# Editing a nanobody against a Spo0A C-terminal domain-containing protein

The target was the sporulation initiation factor Spo0A C-terminal domain-containing protein from the Terrabacteria group.

Target sequence: MGVLLVEEKALECQIAVMLRLIGVQPNVRGWRYIVDGVKLVAADEELAHHMTKELYPAIAAKHDTTKTRVERCIRHAIEWAYTNGNPDMLKHYLGNIAAYDKGKATNAAFIAGLASWCRE

Starting nanobody, numbered sequentially along the chain: EVQLAESGGGLVEPGGSLRLSCAASGRISSGSTMGWGRQAPGKQRELVATIYFGGITSYVDSVKGRFTISRDNAKNTVYLQMNSLKPEDTAVYYCNARYRLSGGKWQESWGQGTQVTVSS

Predicted starting complex, target first:
């Protein structure tokens, strides 16, 4: 096993802790897509500016699904977290993000926001 | 700045195969994004295959199942295995890398290109 695999697993664990603290609904497709999105943006921040052209297609290819399904599942997972999750943790991780829609972070803002905590 | 050098282009019959290689002359982290674009005469350059952090790959529909991108981080090299080549695959193929330099600045580099011609 190479160094990349070890780094990737550690990053996945860090992201999972953040999602659990925020209160993203477990055991849904959106959870897995967010984990991959945050991993990818942490490694290549430009992807947050290319959601439809690159990020969603890359996640979709990994999971043998469509980019439209990826977008929808992520959006629904974020909506659920804002309704049912931990508001203190949402404010902690995402409170300074300017890109809100109807009081909730956009897919890009949510993913990029969490990725910024991973790069340090 | 990373410099990219492509090799492996040439003339091949329809149905044939080629393997393109791209060597990077600088340090590119395993987290960087690498890929292949192509430009046919009179057309705009298009990305056709990309390899992201964690080994996630993405392809345009026209090459799915025929082209395989891979990466050897120890050699700073990315490859494009092209099988079942068609005349419409004729183009100059360019290596692409998106990466972060020391000091945090985001960069994108393109190689000089290698000609692939598919003709009877």
């Amino acid at each position: 096993m190479g160094v990349l695999l070890v780094e990737e697993k550690a990053l996945e664990c860090q992201i999972a802790v953040m999602l659990r603290l925020i209160g993203v609904q477990p055991n849904v497709r959106g959870w897995r897509y967010i984990v991959d999105g945050v991993k990818l943006v942490a490694a290549d921040e430009e992807l947050a500016h290319h959601m439809t052209k690159e990020l969603y297609p890359a996640i979709a290819a990994k999971h043998d699904t469509t980019k439209t399904r990826v977008e929808r599942c992520i959006r629904h997972a974020i909506e659920w977290a804002y309704t049912n999750g931990n508001p203190d943790m949402l404010k902690h991780y995402l409170g300074n993000i300017a890109a809100y829609d109807k009081g909730k972070a956009t897919n890009a803002a949510f993913i990029a926001g969490l990725a910024s905590w991973c790069r340090e | 700045e990373v410099q990219l050098a492509e090799s492996g282009g040439g003339l091949v019959e329809p149905g044939g195969s080629l393997r393109l290689s791209c060597a990077a002359s600088g340090r590119i982290s395993s987290g960087s994004t690498m890929g292949w674009g192509r430009q046919a005469p009179g057309k705009q350059r298009e990305l056709v295959a990309t390899i992201y952090f964690g080994g996630i790959t993405s392809y345009v529909d026209s090459v799915k199942g025929r082209f395989t991108i891979s990466r050897d981080n120890a050699k700073n090299t990315v490859y494009l295995q092209m099988n079942s080549l068609k005349p419409e695959d004729t183009a100059v193929y360019y290596c692409n890398a998106r990466y972060r330099l020391s000091g945090g600045k985001w960069q994108e580099s393109w190689g000089q290109g290698t000609q692939v011609t598919v003709s009877s």

All structures and binding outcomes came from computed models of the complex, not from measurements.

## 1. G to L at position 54

Given G to L at position 54, the binder was predicted to bind far worse. In CDR2, G54 had only grazed target E8, and with leucine there the binder could not be placed reliably. The loop may have needed glycine's small size or backbone freedom. The starting design remained the parent sequence.

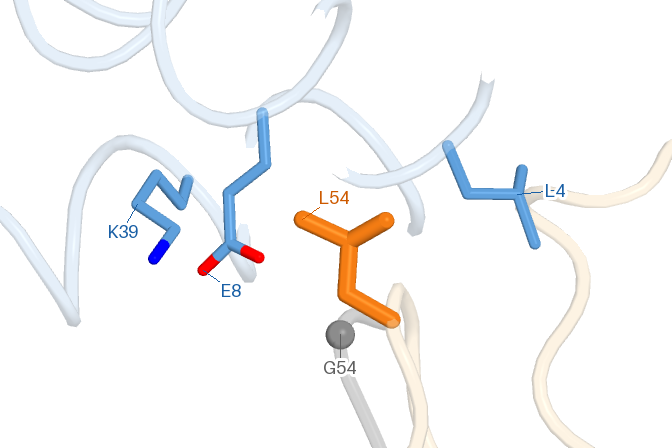
G to L at position 54, with the old residue in gray, the new in orange and target L4, E8 and K39 in blue. In every panel, a dashed line is a polar contact in that particular model; only those that persist from model to model count as bonds in the text.

## 2. Y to I at position 52

Swapping Y to I at position 52 left a much weaker predicted binder, and the edit was dropped. This CDR2 tyrosine had rested against target L40, L47 and A58 while hydrogen bonding to target E54. Isoleucine lacks both the ring and the hydroxyl, which may explain why the variant had no dependable binding orientation.

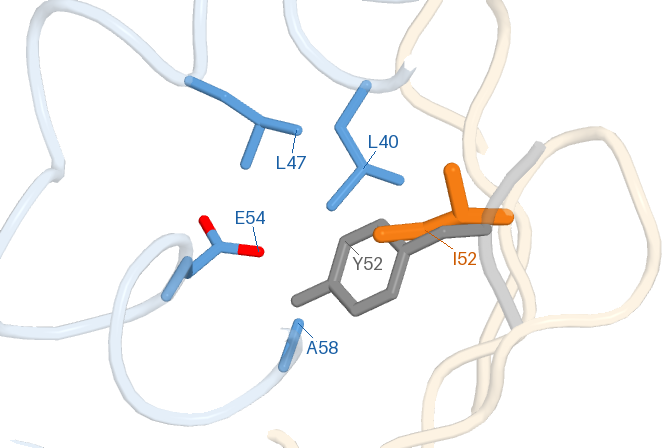
Y to I at position 52, overlaid on the parent pose with target L40, L47, E54 and A58.

## 3. T to I at position 33

With T to I at position 33, the binder ranked far below the parent sequence in predicted binding. T33, in CDR1, had hydrogen bonded to target D44, and the variant gave no convincing complex. Isoleucine probably left that carboxylate facing a larger, nonpolar group. Threonine stayed.

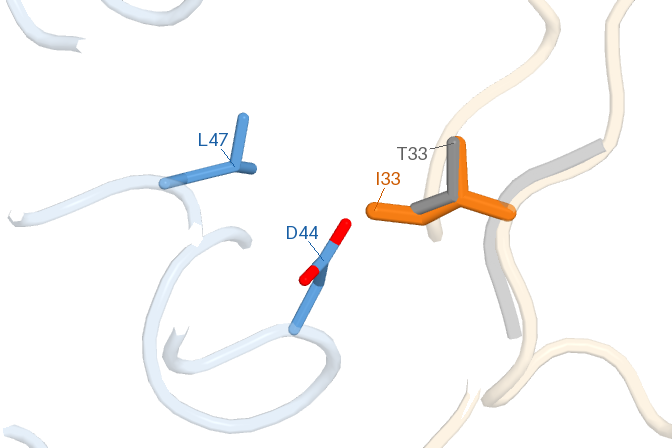
T to I at position 33, overlaid on the parent pose with target D44 and L47.

## 4. Y to N at position 52

The model output for Y to N at position 52 was severely impaired binding. Asparagine can hydrogen bond, but it was probably too short to reach target E54 and too polar to replace the ring against target L40, L47 and A58. The variant's placement was uncertain, and tyrosine was kept.

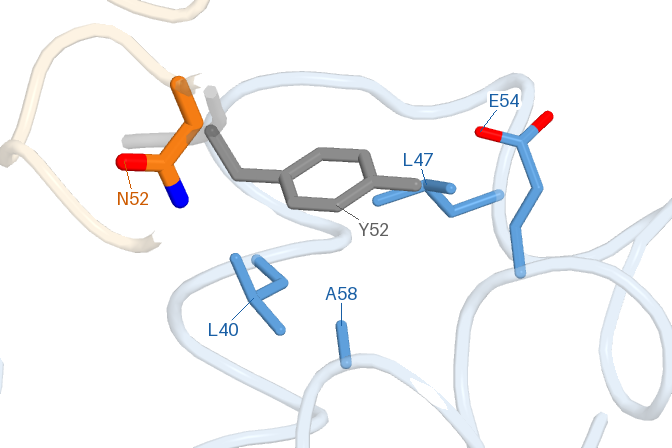
Y to N at position 52, overlaid on the parent pose with target L40, L47, E54 and A58.

## 5. G to R at position 31

Given G to R at position 31, the binder was expected to bind better. The CDR1 glycine had brushed target A43. Arginine lightly touched target E7 and A43, and neighbouring binder S30 gained contact with target L4. Positive charge near an acidic surface may have helped, as may a shift in the loop, but such light contacts did not settle the cause. This variant became the parent sequence.

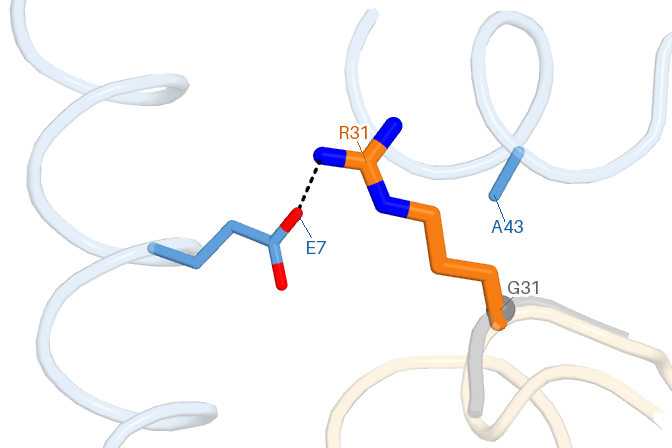
G to R at position 31, with target E7 and A43.

## 6. R to K at position 98

Swapping R to K at position 98 produced a far weaker binder in the model. In CDR3, R98 had formed salt bridges with target D44 and E54 and leaned against target E46. Lysine kept the charge, yet no reliable complex emerged. Arginine's broad guanidinium group was probably needed to engage both carboxylates at once, and R98 stayed.

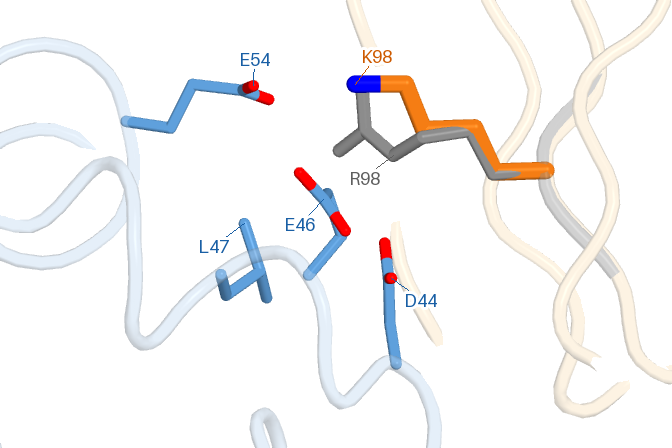
R to K at position 98, overlaid on the parent pose with target D44, E46, L47 and E54.

## 7. G to N at position 54

With G to N at position 54, predicted binding fell far below that of the parent sequence. Glycine's faint contact with target E8 gave way to an uncertain pose. Since a polar side chain fared as poorly as leucine, the constraint seemed to be space or loop shape rather than polarity. Glycine was retained.

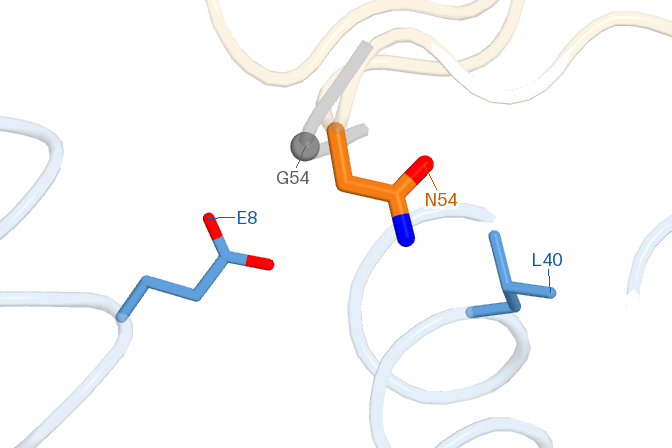
G to N at position 54, with target E8 and L40.

## 8. Y to I at position 52, with R31 present

The model output for Y to I at position 52, now alongside binder R31, was essentially unaltered binding. The pose, however, was different. Tyrosine had contacted target L40, L47, E54 and A58, whereas isoleucine lay against target A109 and A112. The tie therefore gave no evidence that isoleucine could do tyrosine's job at the original site. The edit was not carried forward.

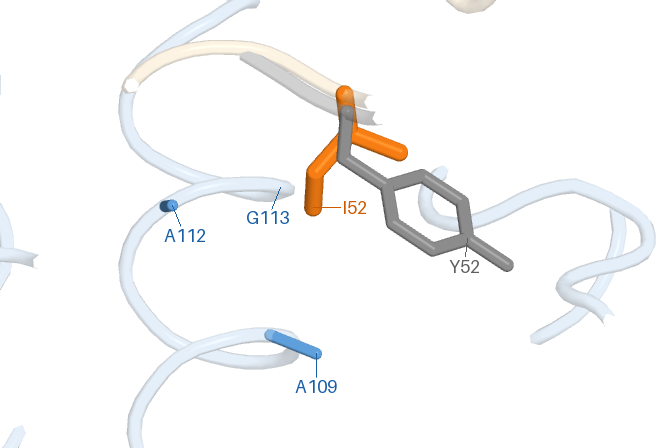
Y to I at position 52, with the parent overlaid on the new pose beside target A109, A112 and G113.

## 9. T to Y at position 33

Given T to Y at position 33, the binder was predicted to bind much worse. Threonine had hydrogen bonded to target D44, while the variant found no trustworthy placement. Tyrosine also carries a hydroxyl, but much farther from the backbone. Together with the isoleucine result, this suggested a need for a side chain both small and polar. T33 stayed.

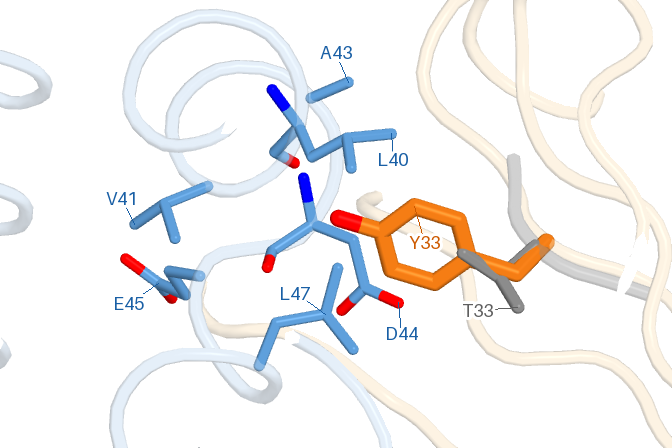
T to Y at position 33, overlaid on the parent pose with target L40, V41, A43, D44, E45 and L47.

## 10. Y to W at position 52

Swapping Y to W at position 52 left a far weaker predicted binder, so tyrosine stayed. The variant could not be positioned with confidence, and aromatic character alone seemed insufficient. The larger indole may have fitted poorly among target L40, L47 and A58, and it had no hydroxyl to offer target E54.

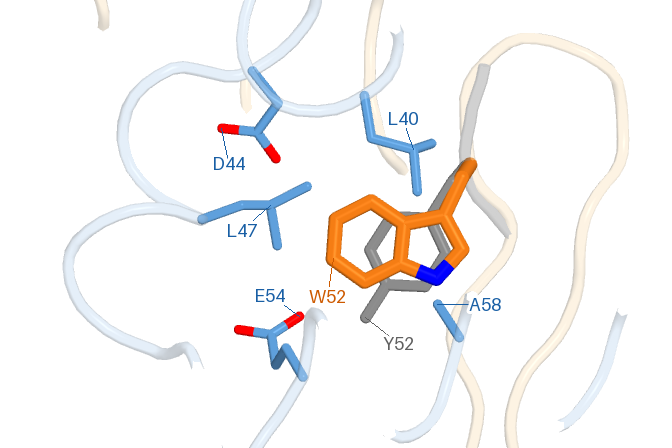
Y to W at position 52, overlaid on the parent pose with target L40, D44, L47, E54 and A58.

## 11. Q to E at position 107

With Q to E at position 107, the binder ranked alongside the parent sequence in predicted binding. Neither residue at this CDR3 position touched the target consistently, which probably explained why the added negative charge was tolerated. The edit was not adopted.

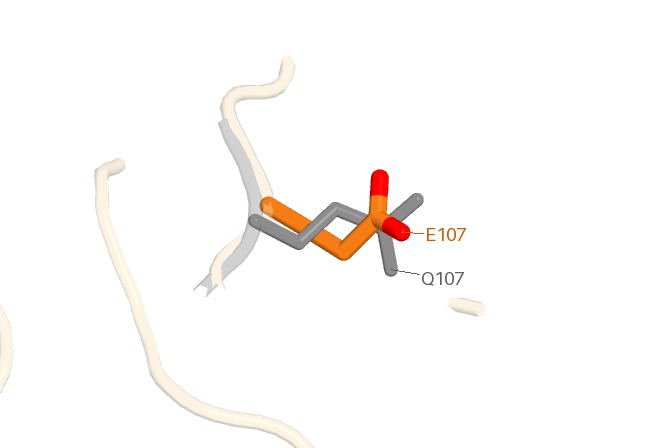
Q to E at position 107, with no target residue near enough to draw.

## 12. W to L at position 106

The model output for W to L at position 106 was greatly improved binding. The CDR3 tryptophan had lain across target A43, D44 and E45 and hydrogen bonded to E45. Leucine sat against target E45 and E46 without that bond. A smaller aliphatic side chain may have fitted this stretch well enough to outweigh the loss. This variant, carrying R31 and L106, became the parent sequence.

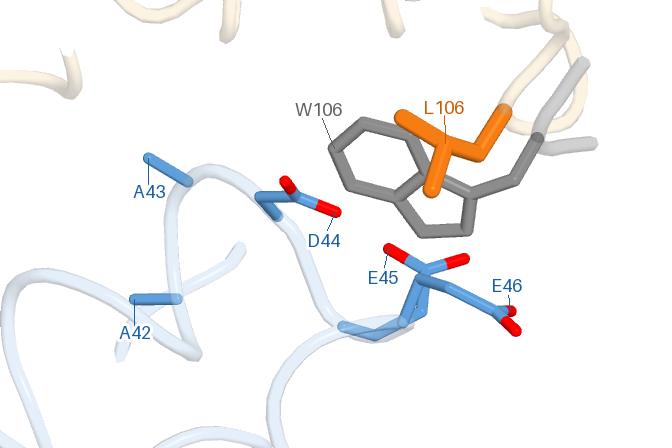
W to L at position 106, with target A42, A43, D44, E45 and E46.

## 13. R to G at position 100

Given R to G at position 100, the binder was expected to bind far worse. In CDR3, R100 had formed a salt bridge with target E45 while lying near the like charge of target R119. Glycine made no lasting contact, and a new salt bridge from binder R31 to target E7 did not compensate. The attraction to E45 apparently outweighed any repulsion, although glycine may also have loosened the loop. R100 stayed.

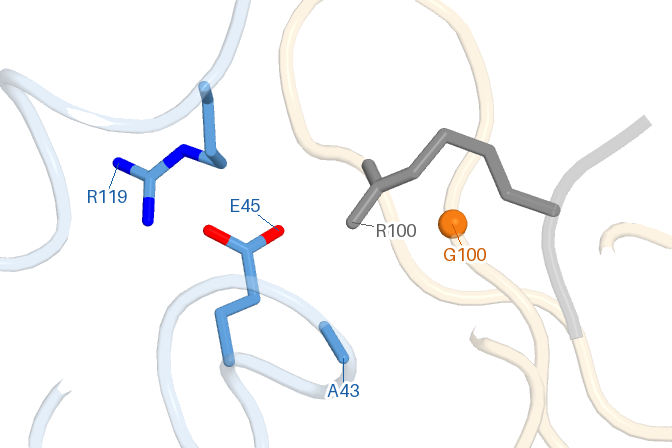
R to G at position 100, with target A43, E45 and R119.

## 14. L to Y at position 106

Swapping L to Y at position 106 gave a weaker predicted binder. Tyrosine kept leucine's contacts with target E45 and E46 and added both packing and a hydrogen bond with target D44. Both aromatic residues tried here thus made a hydrogen bond yet trailed leucine, suggesting that shape mattered more than an extra polar contact. Leucine was kept.

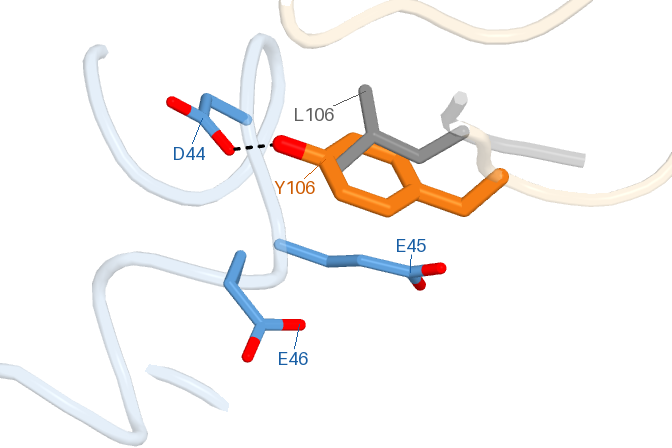
L to Y at position 106, with target D44, E45 and E46.

## 15. R to E at position 31

With R to E at position 31, the binder ranked far below the parent sequence in modelled binding. Arginine had rested against target A43, and the charge reversal left no credible pose. Repulsion from acidic residues such as target E7 would fit the advantage of arginine over both glycine and glutamate. R31 stayed.

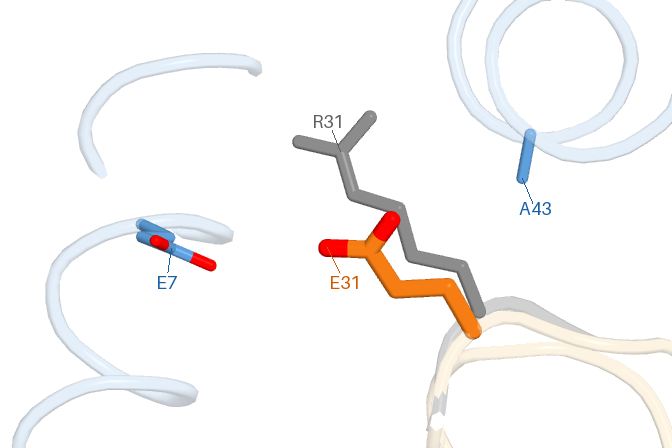
R to E at position 31, overlaid on the parent pose with target E7 and A43.

## 16. S to T at position 58

The model output for S to T at position 58 was improved binding. The CDR2 serine had only skimmed target P57 and A58, whereas threonine settled against target A58. Its extra methyl group probably supplied a small nonpolar contact while the hydroxyl was preserved. The edit was kept.

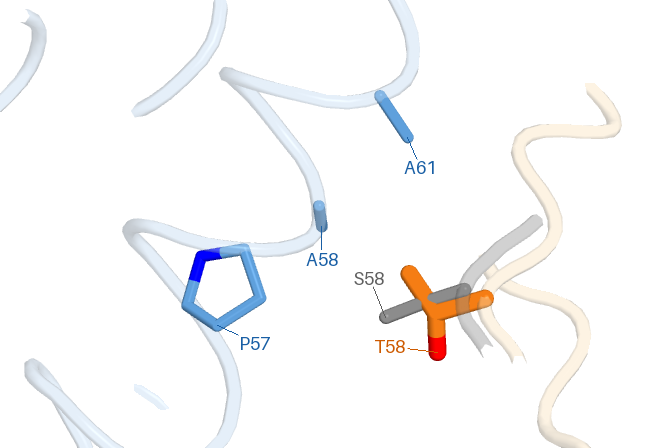
S to T at position 58, with target P57, A58 and A61.

## Final design and what the predictions favored

The best design combined G to R at position 31, S to T at position 58 and W to L at position 106. Its predicted binding was far better than that of the starting design, and its interface was modelled with confidence.

Final sequence: EVQLAESGGGLVEPGGSLRLSCAASGRISSRSTMGWGRQAPGKQRELVATIYFGGITTYVDSVKGRFTISRDNAKNTVYLQMNSLKPEDTAVYYCNARYRLSGGKLQESWGQGTQVTVSS

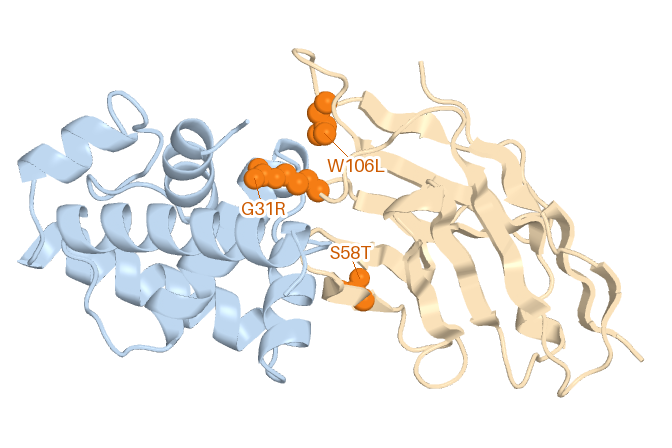
The final complex, with the target in pale blue, the binder in pale orange and the edited side chains as orange spheres.

The predictions favored a binder that met the target's acidic residues with positive charges and a short hydrogen bond donor. Binder R98 bridged target D44 and E54, binder R100 paired with target E45, and binder T33 hydrogen bonded to target D44. Arginine was also preferred at position 31, although its partners varied between models. In the final complex it formed a salt bridge with target E120.

CDR2 supplied much of the packing. Binder Y52 covered target L47 and A58 while hydrogen bonding to target E54, and binder T58 added contact with target A58. Binder F53 lay against target E8, K39 and A43, and binder I56 against target L40, A58 and K62, though neither was varied. In CDR3, leucine was favored at position 106, along target D44 to E46.

The predictions argued against replacing binder G54, putting larger side chains at 33, placing a negative charge at 31, substituting lysine at 98, removing the side chain at 100 or using an aromatic ring at 106. They also favored keeping Y52, since none of its tested replacements confidently held the original pose.